# Mutating a minibinder against cyanobacterial thioredoxin

A proline at the start of a short helix marked the binding site on this cyanobacterial thioredoxin. With a nearby methionine and isoleucine it formed a nonpolar patch, bordered by a threonine, several acidic residues and an arginine.

Target sequence: MSASTFPQGRPAFEQLKSDSNKLILVEVSAPHCSSCDTLRPILHQLATEQNGNFDLVEIDMTEEPDLAIDLGIRSVPTVVLFKDGQLLEKIVGLKPKKLYIETIQKWVR

Starting minibinder, 68 residues: NELEELLAELGIDLDAYRRLPAVWRLTIRIIFRRMVRAGDLSPESLARFRDMVRRFIRLEEEAEAAQQ

In silico complex, binder last:
């Protein structure tokens, strides 16, 4: 069960890329992933706290396998950072909130 | 097992499948279960499923080659 109010799926990801030069965080998950369930509220909080610094989109790799393949996803959760249509880096696995903040700040400019 | 029997019938190298990352094998299993539950086993659907599995395997093989 999802309580997410953030964009989901490939159409949302593609629309964000076409509409904005802002940093995009793509959270890739799968069913039955407790680390994904732990990470999701953290990213939701960051997206809210940093209003306007980045966009968050959520991808379930079992619903979007071709996108997960295109992004080179080898484990979940993985957060992929995009800007100007370019993949900047991937954060593999559940990390401390501070790492996500530092990584986001590196690319916000 | 039922998934691996189908993969073999579709011409998938089972050793290559078994070497895939666990999350990719889980994804393939979940998609297979959804196809069976929906009765979506037409030749077209099976071909798409086969091609998706081949893409996972090809990506893994490319990653291994890049390590040389």
């Amino acid at each position: 069960m999802s309580a997410s109010t953030f964009p989901q799926g490939r159409p949302a990801f593609e629309q964000l890329k076409s509409d904005s030069n802002k940093l995009i965080l793509v959270e890739v998950s799968a069913p039955h992933c407790s680390s994904c369930d732990t990470l999701r509220p953290i990213l939701h909080q960051l997206a809210t706290e940093q209003n306007g610094n980045f966009d968050l989109v959520e991808i379930d790799m079992t619903e979007e396998p071709d996108l997960a393949i295109d992004l080179g996803i080898r484990s979940v959760p993985t957060v992929v950072l995009f800007k100007d249509g370019q993949l900047l880096e991937k954060i593999v696995g559940l990390k401390p909130k501070k790492l996500y903040i530092e990584t986001i700040q590196k690319w916000v400019r | 097992n039922e998934l691996e029997e189908l993969l073999a019938e579709l011409g998938i190298d089972l050793d290559a499948y078994r070497r895939l990352p666990a999350v990719w094998r889980l994804t393939i299993r979940i998609i297979f279960r959804r196809m069976v539950r929906a009765g979506d086993l037409s030749p077209e659907s099976l071909a798409r499923f086969r091609d998706m599995v081949r893409r996972f395997i090809r990506l893994e093989e490319e990653a291994e080659a890049a390590q040389q």

All structures and binding changes described here were computed, and none was measured in the laboratory. Each step mutated the baseline, the best design up to that point. The binder faced the target mainly with helices 3 and 4.

## Step 1: R34K and L59F

Binder R34, on helix 3, hydrogen-bonded to target T62, while L59, on helix 4, touched target I69. Introducing R34K and L59F left predicted affinity about the same. K34 formed a salt bridge with target E63 instead, and F59 added target G72, so gains and losses may have balanced. The baseline was kept.

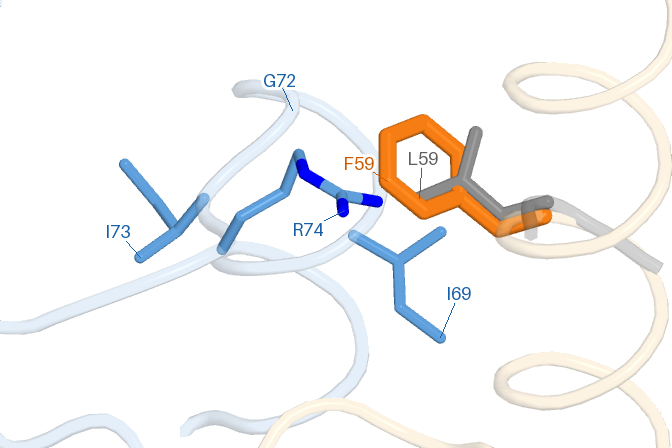
L59F near target I69, G72, I73 and R74, with the old side chain gray, the new one orange and target residues blue. Each close-up shows one of several predicted models, with close polar atoms joined by dashes; a bond that most other predictions lack is treated as absent in the text.

## Step 2: V23I and I30Q

On helix 3, V23 nestled against target M61, R74, S75 and V76, and I30 against target P31 and T62. The predicted effect of V23I with I30Q was weaker binding. I23 kept its partners, but Q30 lost P31, and binder P21 lost target R74. Glutamine may have covered the proline ring poorly.

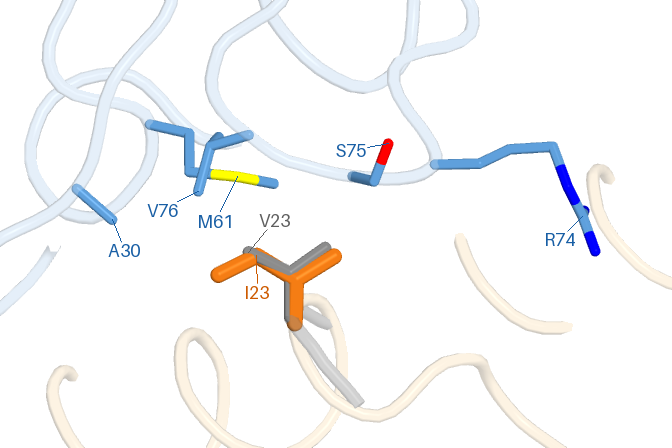
V23I among target M61, R74, S75 and V76.

## Step 3: V23F and F56W

V23F enlarged the valine beside target M61 and V76, and F56W the helix 4 ring resting on target P65 and I69. This sequence was predicted to bind far more loosely. No reliable binding geometry emerged, suggesting that one or both larger side chains did not fit.

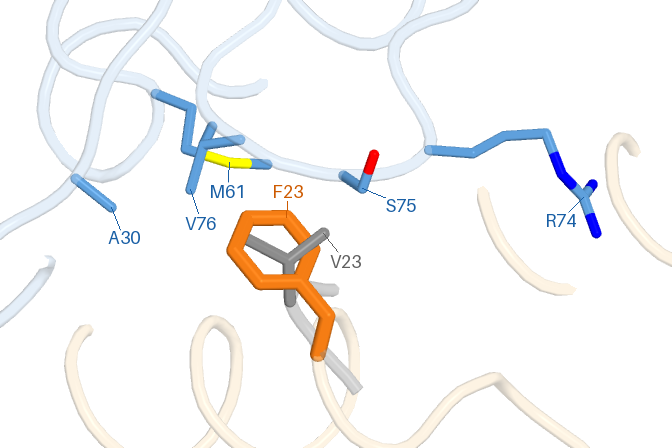
V23F beside target M61, R74, S75 and V76.

## Step 4: T27Q and R55I

T27, on helix 3, touched target M61 and T62; R55, on helix 4, lay against target I69 and formed salt bridges with D66 and D70. Introduced into the baseline, T27Q and R55I produced a loss in computed binding. The binder sat differently, with Q27 hydrogen-bonding to the target backbone at T62 and E63, and I55 near target M61 and V76. Losing the salt bridges may have let it shift.

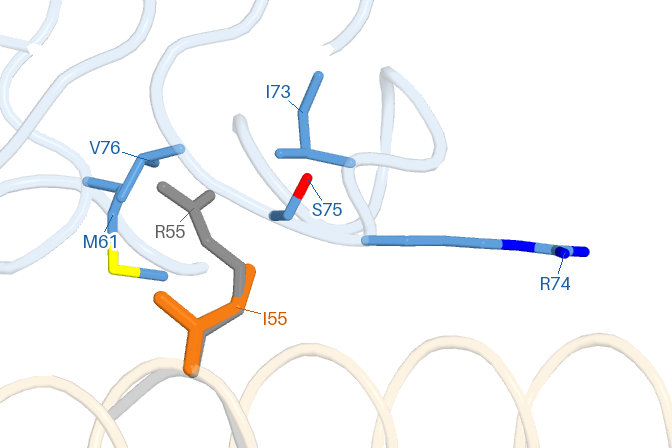
R55I near target M61, I73, R74, S75 and V76, with the old binder laid onto the new pose.

## Step 5: R34E and E60K

R34E and E60K reversed two charges: the arginine bonded to target T62, and the helix 4 glutamate paired with target R74. The variant was predicted to be much the weaker binder. It had no dependable placement, plausibly because E34 would face acidic target E63 and K60 basic R74.

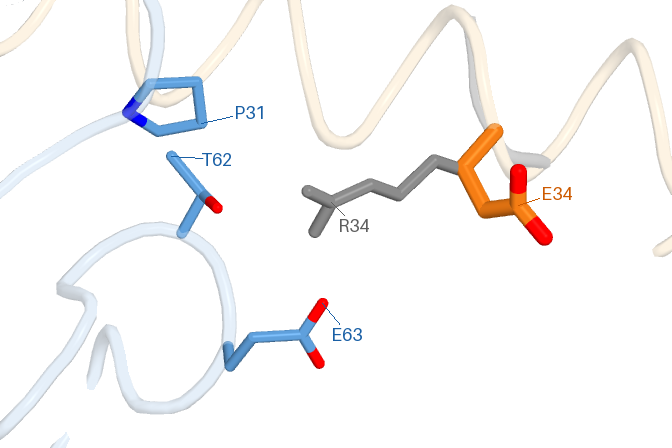
R34E near target P31, T62 and E63, with the variant laid onto the earlier pose.

## Step 6: I31Y and L59M

I31, on helix 3, rested on target P65, and L59 on target I69. With I31Y and L59M, the modelled binder appeared to bind less tightly. M59 still reached I69, but Y31 made no stable contact, pointing to lost packing against the proline.

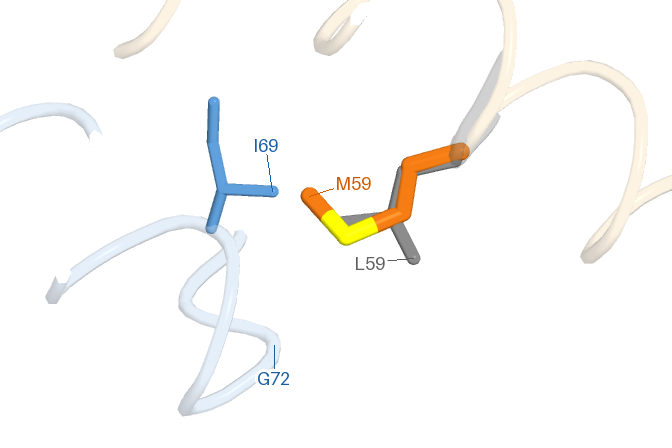
L59M beside target I69 and G72.

## Step 7: I31E

I31E alone replaced the isoleucine covering target P65. Introducing it lowered predicted affinity and left the binder's placement uncertain. A carboxylate is costly to strip of water, and the nonpolar proline ring probably offered nothing in return.

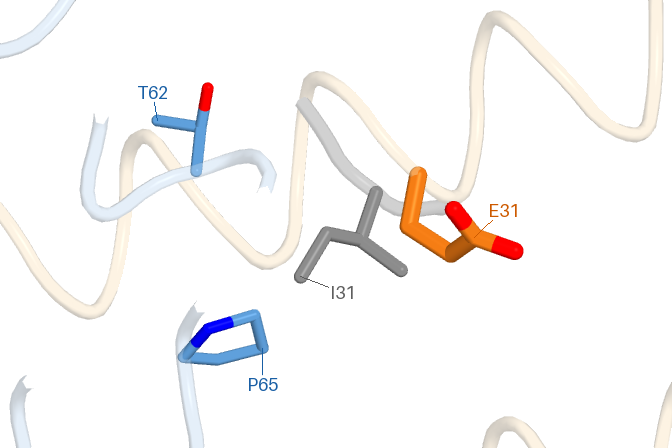
I31E near target T62 and P65.

## Step 8: T27E and I30V

Binder T27 touched target M61 and T62, and I30, a turn along, touched target P31 and T62. The expected effect of T27E with I30V was far weaker binding. No convincing complex formed. Glutamate may have been repelled by the target's acidic stretch, while valine offered less packing surface.

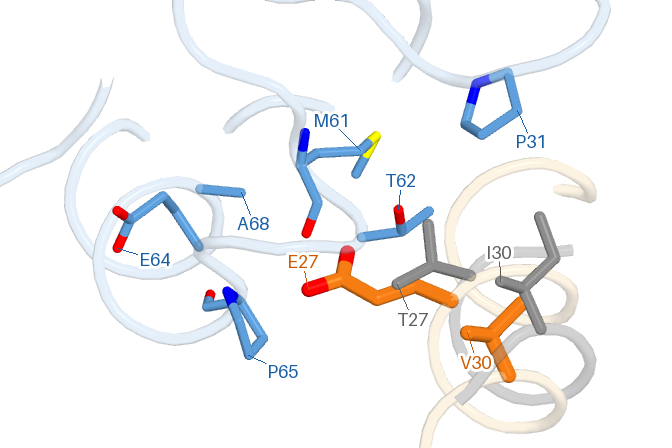
T27E and I30V near target P31, M61, T62 and P65.

## Step 9: L59Y and E64Q

On helix 4, L59 touched target I69, whereas binder E64 had no lasting target contact. The sequence containing L59Y and E64Q was predicted to bind more tightly and became the baseline. Y59 lay against target I69 and G72 and hydrogen-bonded to the G72 backbone. Binder W24 gained target M61, A68 and I69, though it and binder P21 lost target R74. The added contacts may have helped, but neither mutation was tested alone.

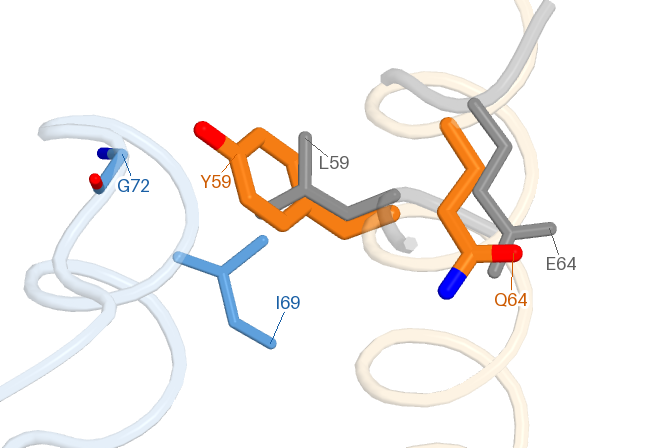
L59Y and E64Q, shown with target I69 and G72.

## Step 10: P21R and R34M

P21, in a binder loop, now only grazed target R74, while R34 still bonded to target T62. Introduced together, P21R and R34M produced a large loss in predicted binding. The binder could not be placed reliably. Methionine cannot replace arginine's hydrogen bonds, and R21 may have repelled R74.

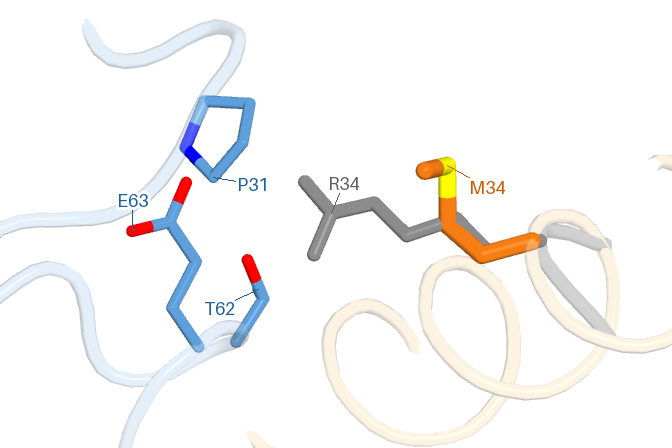
R34M near target P31, T62 and E63, with the variant laid onto the earlier pose.

## Step 11: I30V and R34Q

I30V shortened the side chain touching target P31 and T62, and R34Q replaced the arginine bonded to T62. The variant was computed to be by far the weaker binder. V30 kept only T62, Q34 found no steady partner, and binder I31 and M52 lost target P65. The shorter side chains apparently loosened neighbouring packing too.

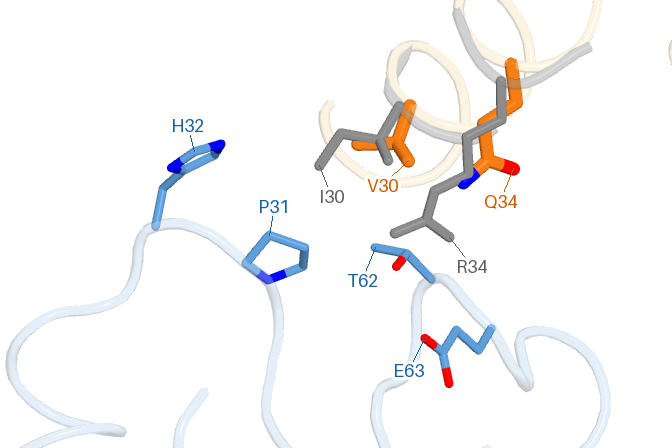
I30V and R34Q near target P31, H32, T62 and E63.

## Step 12: I30N

Binder I30 spanned target P31 and T62. With I30N alone, the modelled binder appeared to bind far less tightly. No trustworthy arrangement remained to inspect, but the result suggested that this position needed nonpolar bulk, which a short amide could not supply.

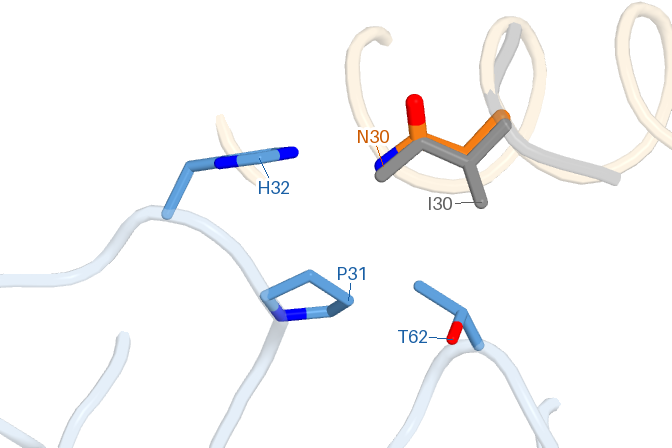
I30N beside target P31, H32 and T62.

## Step 13: I31V and R55N

Binder I31 covered target P65, and R55 paired with target D66 and D70. Introducing I31V and R55N sharply lowered predicted affinity. The complex was poorly defined. Neutral asparagine could not keep the salt bridges, and valine may have fallen short of the proline.

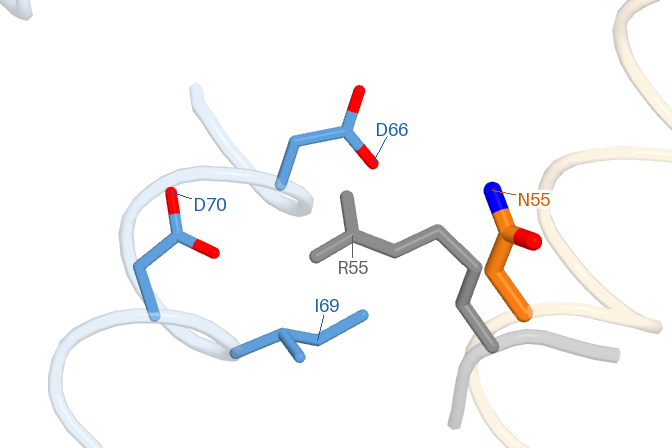
R55N near target D66, I69 and D70.

## Step 14: I31Q and Y59L

I31Q replaced the isoleucine on target P65, and Y59L removed the tyrosine on target I69 and G72. The predicted effect was weaker binding. Q31 kept P65 and bonded to the backbone of target T62, but binder R34 lost its bonds to T62, and L59 had no stable contact. Glutamine may have competed with the arginine, gaining one hydrogen bond at the expense of others.

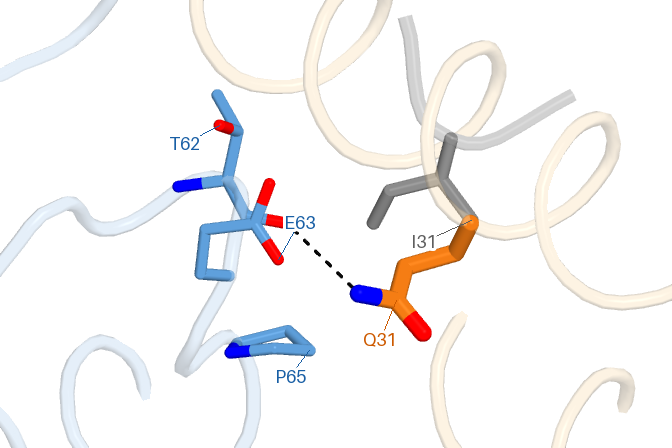
I31Q beside target T62, E63 and P65.

## Step 15: I31K and F56Y

Binder I31 and F56 both touched target P65, with F56 also reaching I69. The sequence containing I31K and F56Y was predicted to bind more loosely. Y56 kept both partners, whereas K31 only brushed target T62, and other helix 3 contacts rearranged. A charge beside the proline seemed the likelier cause.

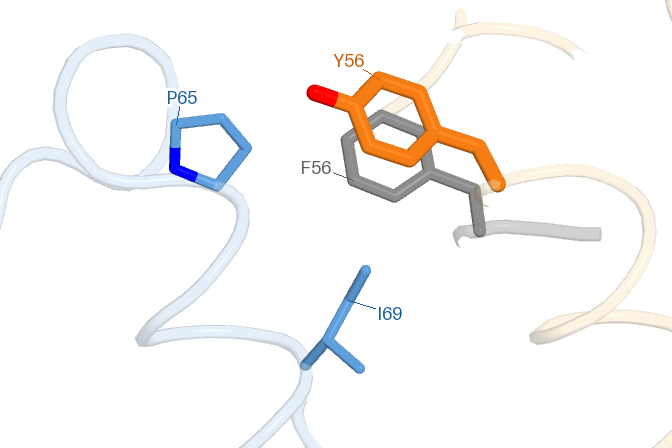
F56Y beside target P65 and I69.

## Step 16: Y59F

Binder Y59 touched target I69 and hydrogen-bonded to the G72 backbone. Introduced into the baseline, Y59F produced no clear change in computed binding and was not retained. F59 lay against target G72 and R74 without that bond, suggesting that the hydroxyl contributed little.

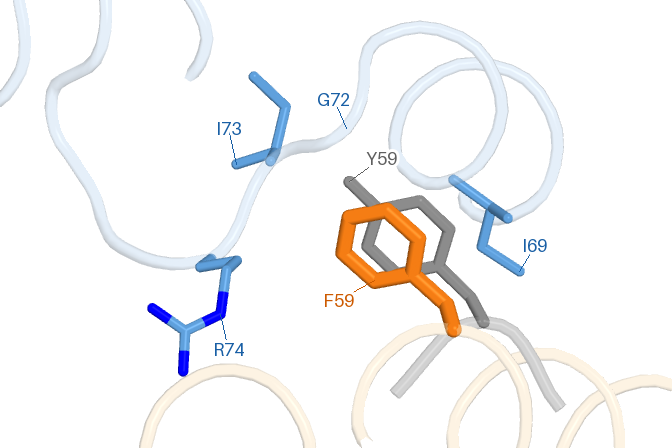
Y59F near target I69, G72, I73 and R74.

## Step 17: W24N

W24, on helix 3, touched target M61, A68, I69 and I73 and bonded to the I73 backbone. The W24N variant was predicted to be the stronger binder and became the baseline. N24 only skimmed target M61, I73 and R74, but binder P21 and V23 gained contact with R74, and binder T27 with M61. Despite its contacts, the bulky indole may have kept its neighbours from settling.

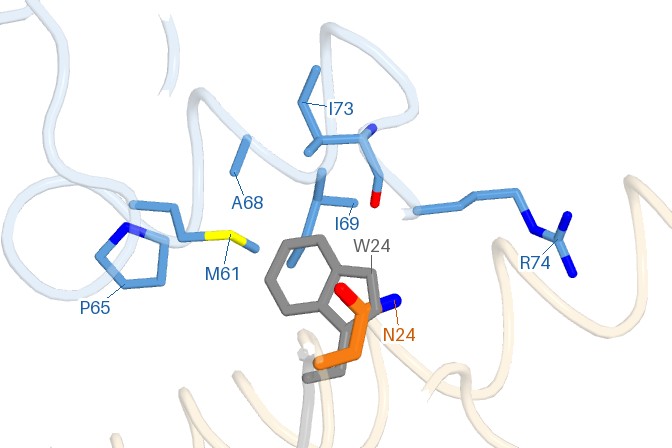
W24N among target M61, A68, I69, I73 and R74.

## Step 18: N24S and R55A

N24S shortened the residue grazing target M61, I73 and R74, and R55A removed the arginine paired with target D66 and D70. With both, the modelled binder appeared to bind much less tightly. S24 scarcely reached M61, and A55 only brushed target I69. The missing salt bridges were the likeliest explanation.

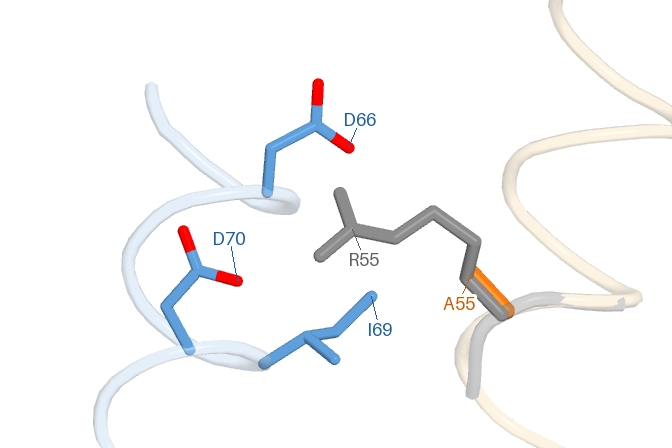
R55A near target D66, I69 and D70.

## Step 19: L26Y and Y59L

L26, on helix 3, lightly touched target P31, while Y59 rested on target I69 and G72. Introducing L26Y and Y59L greatly raised predicted affinity, and both were kept. Y26 and binder R34 packed against target T62, L59 met target G72 and R74, and binder A63 also reached R74. Binder V23 lost R74, and binder I30 lost P31. Enclosing T62 may have outweighed those losses, though the two mutations' contributions could not be separated.

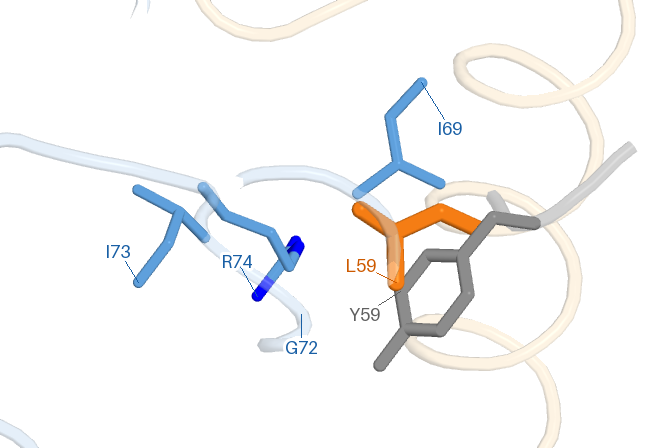
Y59L near target I69, G72, I73 and R74.

## The resulting design: W24N, L26Y and E64Q

The best design carried W24N, L26Y and E64Q, with position 59 back at leucine. It was predicted to bind far better than the start, through a confidently modelled interface.

Final sequence: NELEELLAELGIDLDAYRRLPAVNRYTIRIIFRRMVRAGDLSPESLARFRDMVRRFIRLEEEAQAAQQ

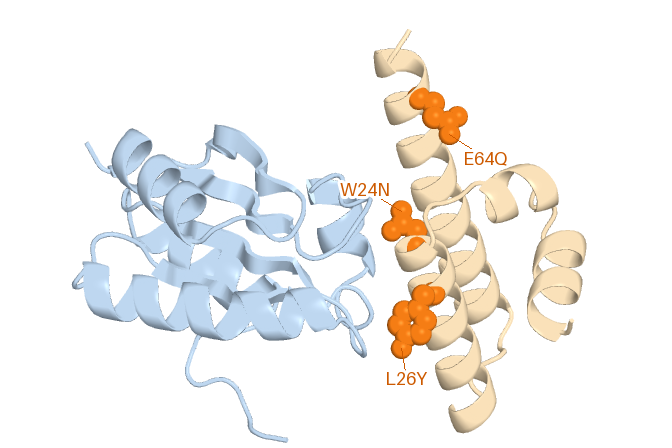
The final complex, with the target pale blue, the binder pale orange and the side chains of N24, Y26 and Q64 as orange spheres.

## What this target wanted from a binder

The predictions favored a closely fitted, largely nonpolar centre: binder I31, M52 and F56 around target P65, V23 and T27 against target M61, and I30 beside target T62, joined there by the aromatic Y26. At the rim they favored complementary charges: binder R34 at target T62 and E63, R55 at target D66 and D70, and E60 at target R74. These charges were only ever mutated alongside other positions, so their individual importance was inferred.

Asparagine was preferred to tryptophan at binder position 24, and position 59 accommodated leucine, phenylalanine or tyrosine. Single mutations argued against a short amide at 30 or an acid at 31. Paired mutations argued, less directly, against extra bulk at 23, an acid at 27, other replacements for I31, and removal of the positive charge at 34 or 55.